A binder for this site on the NIPSNAP family protein from an Oscillospiraceae bacterium has to fit helices and strands at once, across a surface that mixes nonpolar side chains with charges of both signs. Covering the nonpolar parts releases water, but burying a charge without a partner is costly. The binder here is a nanobody, and residues are numbered sequentially along each chain, without an antibody numbering scheme. All structures and outcomes below come from computation, and no affinity has been measured.

Target: MMYEVRIYRAKEGKFDKICNRFSDGTLRIFEKLNIEVTDFWIDKNKGVLVYVCKFDDIADQAKKWGLFSGDPEWKDLKMKSEENGPLLESIESFNMERAPFFNSK

Starting nanobody, the first working design: EVQLVESGGGLVQTGDSLRLSCAASGSDSSIYVMAWFRQAPGKQRELVARVTSNGSTEYADFAKVRFTISRDTAKQTVYLQMSSLRPEDTAVYYCAVGDDDGFYWGQGTQVTVSS

In silico complex, binder last:
């Protein structure tokens, strides 16, 4: 069992568009591909999104991200959402374990 | 769409060294991670090492001592220096890259380590 924390920083003026891309399609595509998102937070003032995906192991992670990047529905969504330029300044990714000293409620 | 070109594989003897390289092209997006995976016949594809845009590295246990991952940001190229190779290192080695479009695989380069 492993988790991946993903931190997206939106380009200036693109925060609402990246949020809408998640709500209008990306989260459904994650569900289609069995990419489980456990938590999702935003800071609209800084234009930051943070979300956590859960995977069985690193092989499962690599397989599912490969399926996502090759998915025709995602490719179309990405192309349409970025017709006026890229939405993201940066992405960071950290592979993590559940902390043994904390039980999520 | 990102294009990945691996090179540096081949046939070597136990104890030899090899350096794999993988050049990424065709993306105008920021690459946040570059990695090497390997797949031996009849086995699942497994991580060897990864390096993030901030320079953080992660290694599989079998690779921690003998292998070193590095990246040339100007060339968008990732390297895997493999030392003290053993027959069990025989596998197809795949380059992998993550950017804001997704996660991409190279076609692989064969590494064969003879006794």
């Amino acid at each position: 069992m492993m988790y991946e924390v993903r931190i997206y920083r939106a380009k200036e003026g693109k925060f609402d568009k990246i949020c809408n891309r998640f709500s209008d399609g990306t989260l459904r595509i994650f569900e289609k591909l069995n990419i489980e998102v456990t938590d999702f937070w935003i800071d609209k003032n800084k234009g930051v999104l943070v979300y956590v995906c859960k995977f069985d192991d690193i092989a499962d992670q690599a397989k599912k991200w490969g399926l996502f990047s090759g998915d025709p529905e995602w490719k179309d969504l990405k192309m349409k959402s970025e017709e006026n330029g890229p939405l993201l300044e940066s992405i960071e990714s950290f592979n993590m374990e559940r902390a043994p000293f904390f039980n999520s409620k | 769409e990102v294009q990945l070109v691996e090179s540096g594989g081949g046939l070597v003897q136990t104890g030899d060294s090899l350096r794999l390289s993988c050049a990424a092209s065709g993306s105008d997006s920021s690459i946040y991670v570059m990695a090497w995976f390997r797949q031996a016949p009849g086995k699942q594809r497994e991580l060897v090492a990864r390096v993030t845009s901030n320079g953080s590295t992660e290694y599989a246990d079998f690779a921690k001592v003998r292998f070193t991952i590095s990246r040339d940001t100007a060339k968008q190229t990732v390297y895997l220096q493999m030392s003290s190779l053993r027959p069990e290192d025989t596998a197809v080695y795949y380059c992998a890259v993550g950017d804001d479009d997704g996660f991409y695989w190279g076609q692989g380069t064969q590494v064969t380590v003879s006794s």

## Glu58Val

Against the target, the Glu58Val variant is predicted to perform worse than the working design. Glu58, in CDR2, only grazes target Ile58 and Asn95, and the valine variant cannot be placed reliably on the target. Such light contacts do not explain the loss. Glu58 stays.

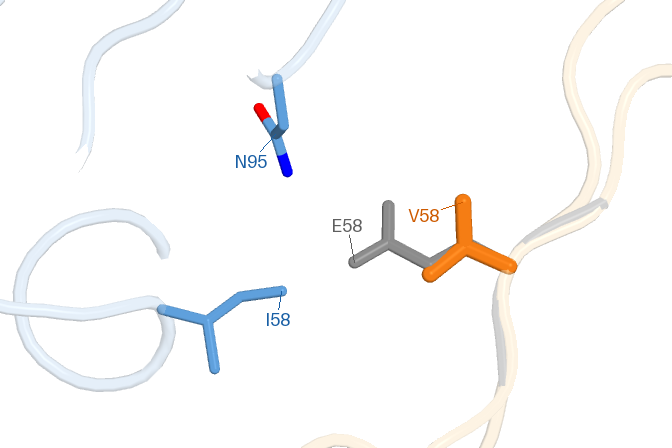
Glu58Val overlaid on the earlier design's pose near target Ile58 and Asn95, with the old side chain gray, the new one orange and target residues blue. These views use one predicted model apiece and draw its polar contacts as dashes; a bond that most other predictions lack is treated as absent in the text.

## Tyr32Met and Gly102Gln

Calculations indicate that Tyr32Met with Gly102Gln disfavors complex formation. Tyr32, in CDR1, hydrogen-bonds to target Arg6 and rests against target Ile91 and Ser93, while Gly102, in CDR3, brushes target Ser69. The variant's pose is uncertain. Losing the aromatic ring or crowding the loop with glutamine could each be responsible, and neither mutation is kept.

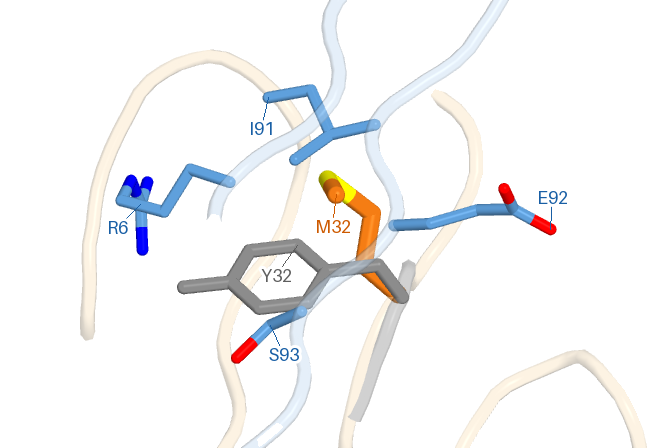
Tyr32Met overlaid on the earlier design's pose, with target Arg6, Ile91, Glu92 and Ser93.

## Tyr32Pro and Arg50Phe

With Tyr32Pro and Arg50Phe, predicted binding is weaker than in the working design. Proline cannot reproduce the tyrosine's hydrogen bond to target Arg6, nor phenylalanine the one from CDR2 Arg50 to target Asn95. Proline also constrains the backbone. No dependable pose emerges to distinguish these effects, and both mutations are dropped.

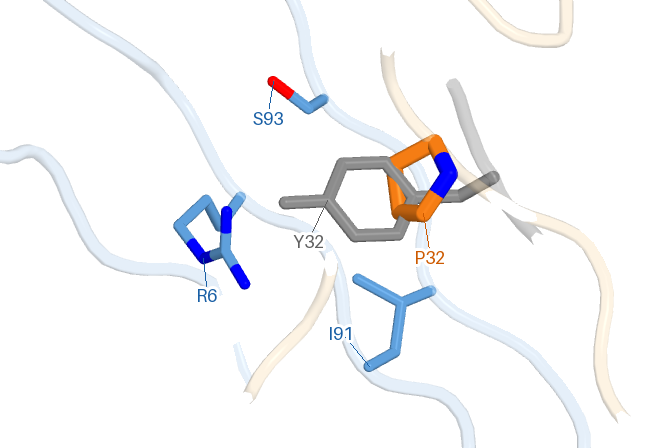
Tyr32Pro beside target Arg6, Ile91 and Ser93.

## Asp101Gln

The Asp101Gln variant is expected to perform worse than the working design. Asp101, in CDR3, lies against target Lys78, forms a salt bridge with it, and makes a backbone hydrogen bond with target Trp74. Glutamine is longer and uncharged, so either length or charge might matter, but the variant has no trustworthy pose to inspect. Asp101 stays.

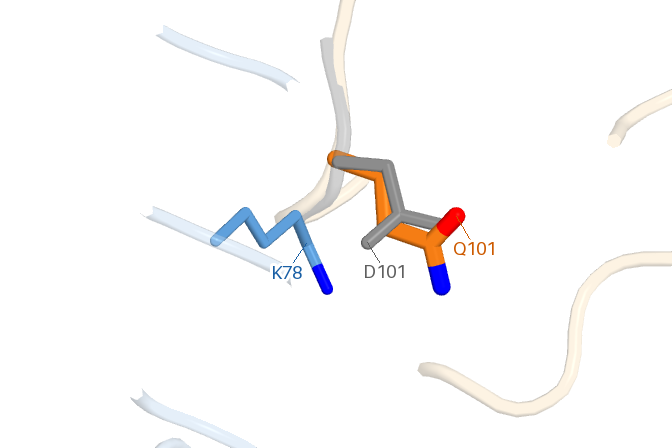
Asp101Gln beside target Lys78.

## Phe103Tyr

Calculations indicate that Phe103Tyr favors complex formation. Phe103, in CDR3, packs against target Trp65 and has a backbone hydrogen bond with target Ser69. Tyrosine keeps both, reaches target Ala62, and gains a backbone-to-backbone hydrogen bond with target Trp65. Binder Asp100 also picks up a salt bridge to target Lys78.

The new hydrogen bond does not use the added hydroxyl, which suggests that the benefit lies in how the loop sits against the helix. Tyr103 joins the working design.

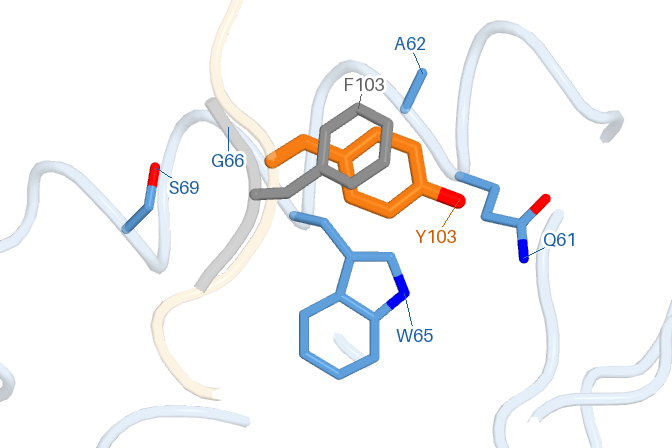
Phe103Tyr among target Gln61, Ala62, Trp65, Gly66 and Ser69.

## Glu58Asp and Asp101Glu

With Glu58Asp and Asp101Glu, modelled binding is far weaker than in the working design. Glu58 still only skims the target. Asp101 now touches target Ser69 and Lys78, with a backbone-to-backbone hydrogen bond to the former and a salt bridge to the latter. Both mutations preserve charge, yet the pose becomes unreliable, so side-chain length may matter at one or both positions. Neither is kept.

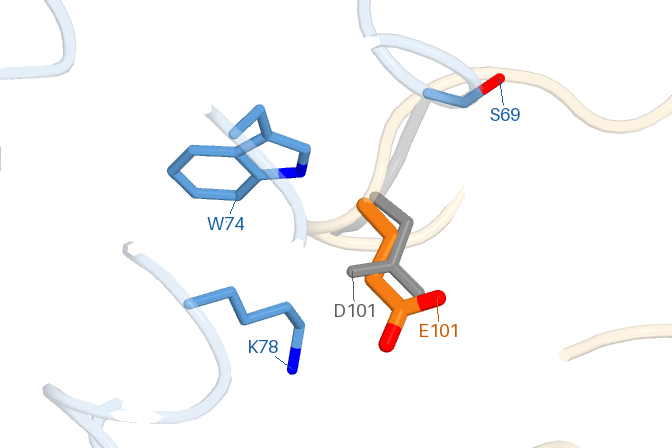
Asp101Glu beside target Ser69, Trp74 and Lys78.

## Ser30Gly and Asp101Ile

The variant with Ser30Gly and Asp101Ile is predicted to perform far worse than the working design, and both mutations are dropped. Ser30, in CDR1, has only marginal contact with target Glu89. Isoleucine at 101 gives up the salt bridge and adds branched, nonpolar bulk where the loop meets target Ser69. That is a plausible cause, but the pose is uncertain and the glycine could contribute.

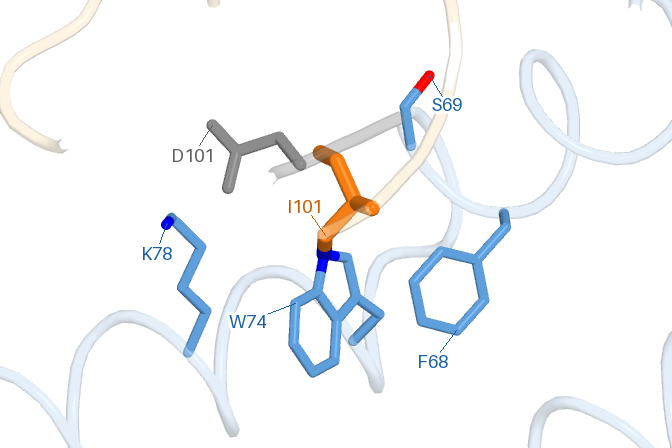
Asp101Ile beside target Phe68, Ser69, Trp74 and Lys78.

## Asn54Leu and Asp100Tyr

Calculations indicate that Asn54Leu with Asp100Tyr strongly disfavors complex formation. Asn54, in CDR2, just reaches target Glu92 and Phe94. Asp100, in CDR3, pairs with target Lys78 while sitting near the like charge of target Glu82. Tyrosine would remove that repulsion along with the salt bridge, and leucine offers target Glu92 no polar partner. No credible pose is found, and neither mutation is kept.

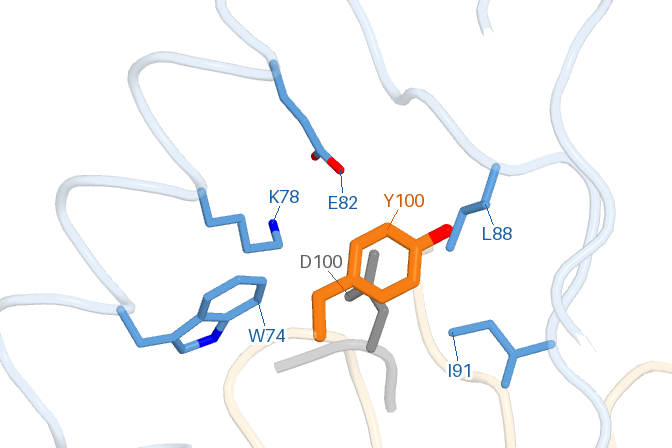
Asp100Tyr among target Trp74, Lys78, Glu82, Leu88 and Ile91.

## Ser53Ala and Gly102Asp

With Ser53Ala and Gly102Asp, expected binding is much weaker than in the working design. Ser53, in CDR2, grazes target Ile91, and Gly102 skims target Trp65, Phe68 and Ser69. The variant cannot be placed with confidence. A carboxylate may fit poorly so near those aromatic residues, although the alanine's effect cannot be separated out. Both mutations are dropped.

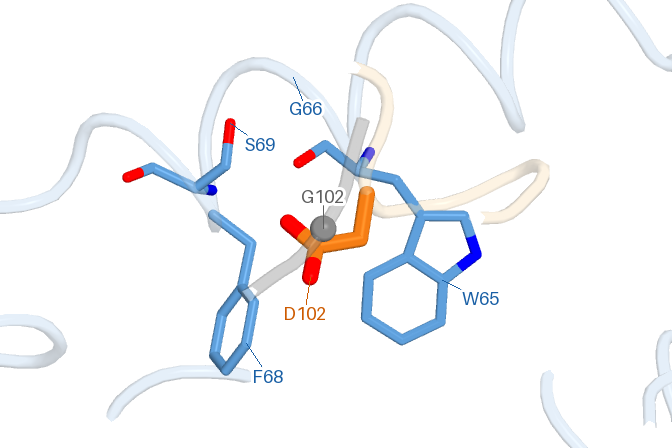
Gly102Asp overlaid on the earlier design's pose, with target Trp65, Gly66, Phe68 and Ser69.

## Tyr32Ile and Asp101Asn

The variant with Tyr32Ile and Asp101Asn is predicted to perform on par with the working design, which stays unchanged. Ile32 retains contact with target Ile91 but loses target Arg6 and Ser93. Asn101 keeps the backbone bond to target Ser69 and trades the salt bridge for hydrogen bonds to target Trp74 and Lys78. Binder Asp100 gains contact with target Ile91.

Gains and losses may cancel here. Even so, neither the Tyr32 hydrogen bond nor the charge at 101 appears indispensable.

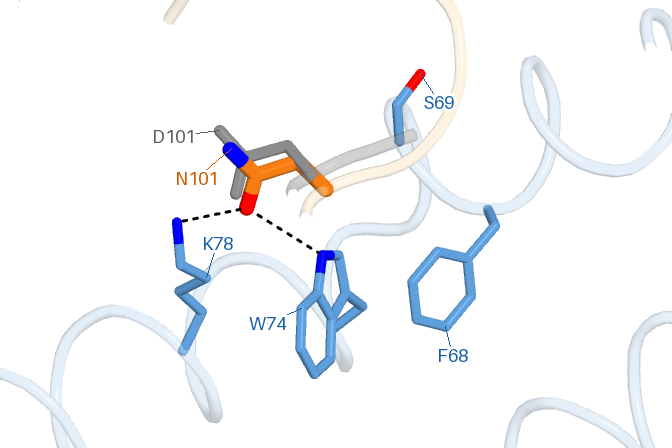
Asp101Asn beside target Phe68, Ser69, Trp74 and Lys78.

## Arg50Tyr and Asp100Asn

Calculations indicate that Arg50Tyr with Asp100Asn strongly disfavors complex formation, and neither is kept. Arg50 by now makes only faint contact with target Ser93 and Asn95. Asparagine at 100 preserves aspartate's size but cannot form its salt bridge to target Lys78. That charge may be important, though the pose is unreliable and the loss of Arg50 could also be the cause.

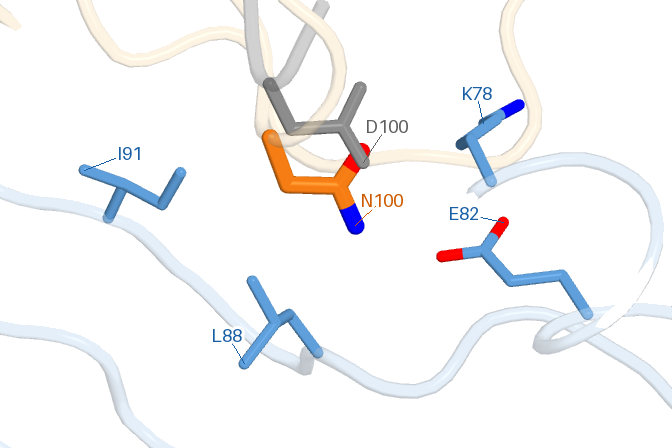
Asp100Asn among target Lys78, Glu82, Leu88 and Ile91.

## Asn54Arg and Asp101Gly

With Asn54Arg and Asp101Gly, predicted binding is far stronger than in the working design. Where Asn54 hardly reaches target Glu92, Arg54 lies against it and forms a salt bridge. Gly101 gives up the side-chain contacts with target Lys78 but retains the backbone bond to target Ser69. Elsewhere, binder Glu1 pairs with target Lys75, binder Tyr32 packs against target Arg6, and binder Gln44 meets target Ala59.

Arginine supplies a complementary charge, and glycine may let CDR3 settle more easily, but their shares of the gain are unknown. Both join the working design.

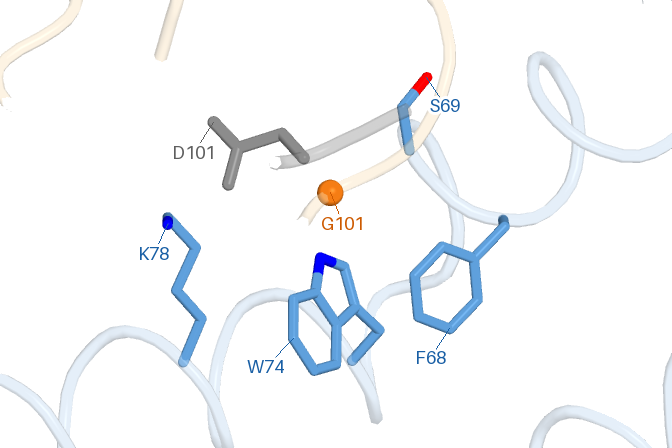
Asp101Gly beside target Phe68, Ser69, Trp74 and Lys78.

## Arg54Glu and Asp99Glu

The variant with Arg54Glu and Asp99Glu is expected to perform worse than the working design. Glu54 faces target Glu92 with a like charge in place of a salt bridge. In CDR3, Asp99 grazes target Arg6 and Ile91, whereas Glu99 holds no lasting contact. Binder Tyr32, Gln44 and Asp100 also lose their packing against target Arg6, Ala59 and Tyr8, respectively. Charge reversal is the likeliest explanation, though it is not tested alone. Neither mutation is kept.

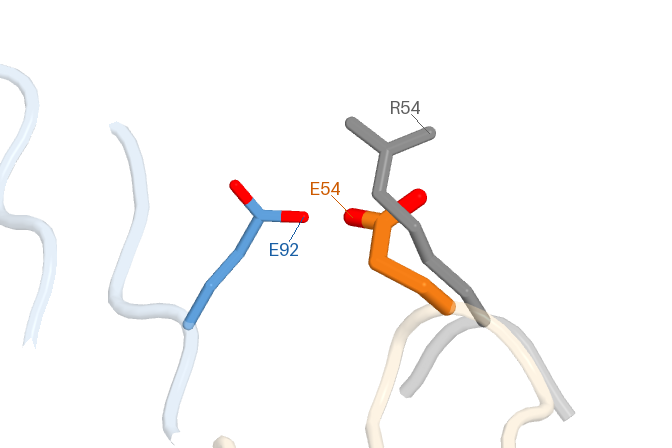
Arg54Glu beside target Glu92.

## Ser29Lys and Tyr32Phe

Calculations indicate that Ser29Lys with Tyr32Phe disfavors complex formation. Ser29, in CDR1, hydrogen-bonds to target Lys78, while Lys29 finds no stable partner and may be repelled by it. Phe32 preserves the packing against target Arg6, Ile91 and Ser93 but lacks the hydroxyl that bonds to the arginine.

Binder Glu1 also loses its salt bridge, binder Ser30 its hydrogen bond to the backbone of target Glu89, and binder Gln44 its contact with target Ala59. The cost may be spread over these losses, and both mutations are dropped.

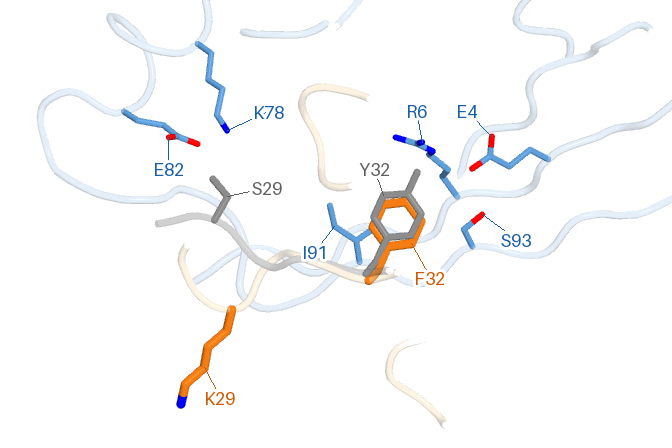
Tyr32Phe and Ser29Lys with target Glu4, Arg6, Lys78, Glu82, Ile91 and Ser93.

## Asp28Gly and Tyr103Leu

With Asp28Gly and Tyr103Leu, modelled binding is stronger than in the working design. Asp28, in CDR1, sits near the like charge of target Glu82, and glycine removes that encounter without adding a steady contact. Leu103 keeps the tyrosine's packing against target Ala62 and Trp65 and the backbone bonds with target Trp65 and Ser69, so these need no aromatic ring. Binder Asp100 gains contact with target Ile91, while binder Gln44 loses target Ala59.

Relief of repulsion is a reasonable explanation, though leucine may also fit better. Both mutations join the working design.

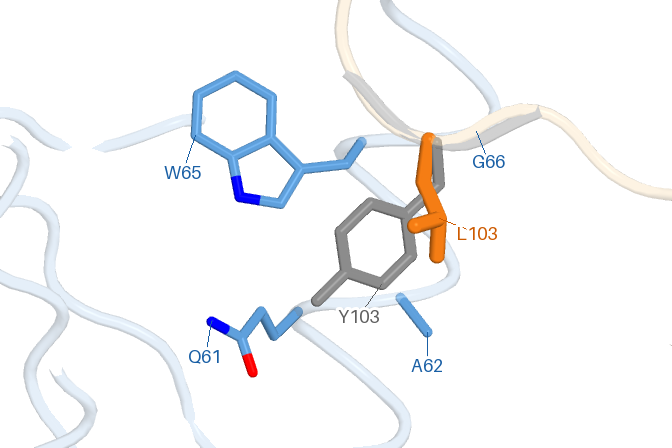
Tyr103Leu among target Gln61, Ala62, Trp65 and Gly66.

## Tyr104Gln

The Tyr104Gln variant is predicted to perform worse than the working design. Tyr104, in CDR3, rests on target Ser69, which glutamine scarcely reaches. Binder Asp99 gains a backbone hydrogen bond with target Arg6, but binder Asp100 loses contact with target Ile91. The broad ring probably covers the helix and supports the loop better than a flexible amide does. Tyr104 stays.

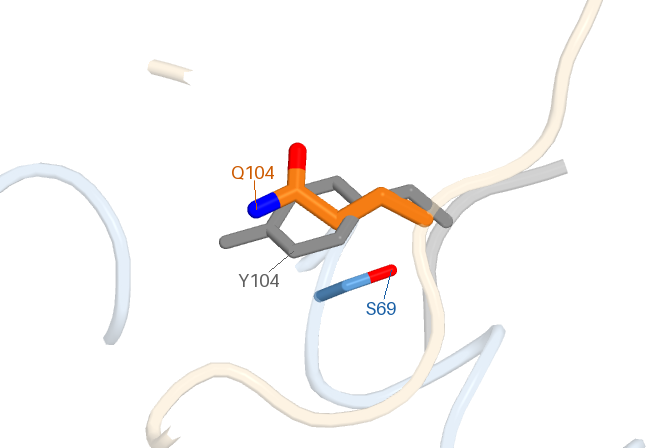
Tyr104Gln beside target Ser69.

## Ser53Asn

Calculations indicate that Ser53Asn is roughly neutral toward complex formation. Ser53 only brushes target Ile91, whereas Asn53 hydrogen-bonds to its backbone. The new bond may do little more than replace one with water. Ser53 stays.

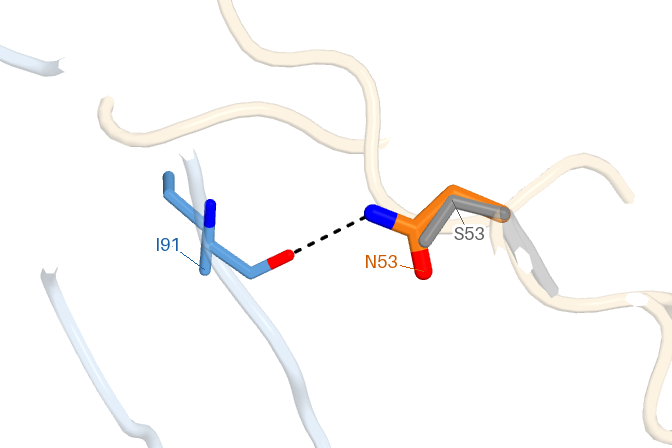
Ser53Asn beside target Ile91.

## What the predictions favor

The best design overall carries Asp28Gly, Asn54Arg, Asp101Gly and Phe103Leu, the last by way of tyrosine. It is predicted to bind far better than the starting nanobody, with a confidently modelled interface.

Final nanobody: EVQLVESGGGLVQTGDSLRLSCAASGSGSSIYVMAWFRQAPGKQRELVARVTSRGSTEYADFAKVRFTISRDTAKQTVYLQMSSLRPEDTAVYYCAVGDDGGLYWGQGTQVTVSS

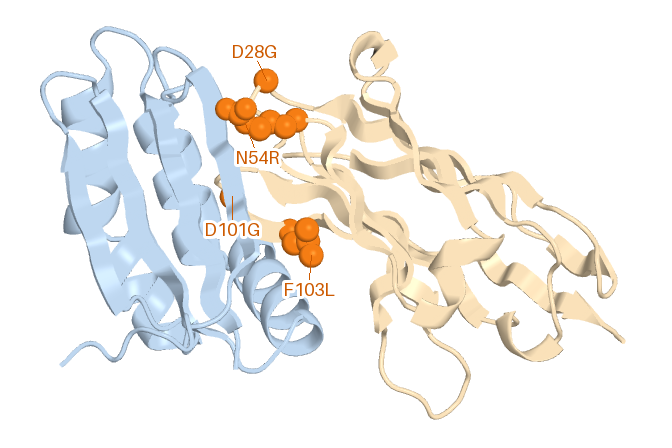
The final complex, with the target pale blue, the binder pale orange and side chains that differ from the start shown as orange spheres.

On the helical side, the predictions favor nonpolar packing and backbone hydrogen bonds. Binder Leu103 covers target Ala62 and Trp65, and the binder backbone at 101 and 103 bonds to target Ser69, with Tyr104 resting on the same residue. Glycine or another short residue suits 101, and glycine is the safest choice at 102. Framework Phe37 and Trp105 contact target Ala62 and framework Leu47 contacts target Ile58, though none of them is varied here.

On the strands, the best model has binder Tyr32 spanning target Arg6, Ile91 and Ser93, and a positive side chain at binder 54 paired with target Glu92. Between helix and strands, binder Asp100 forms salt bridges with target Arg21 and Lys78 and packs against target Tyr8, Leu88 and Ile91, despite the nearby target Glu82. Binder Glu1 adds a salt bridge to target Lys75.

The predictions argue against long or branched side chains at binder 101, glutamine at 104, and replacing Arg50, Glu58 or Asp100. They also disfavor like charges: an acid at binder 54 facing target Glu92, an acid at 28 near target Glu82, or lysine at 29 near target Lys78. Most of these preferences rest on paired mutations, so they are firmer for the combinations than for any single residue.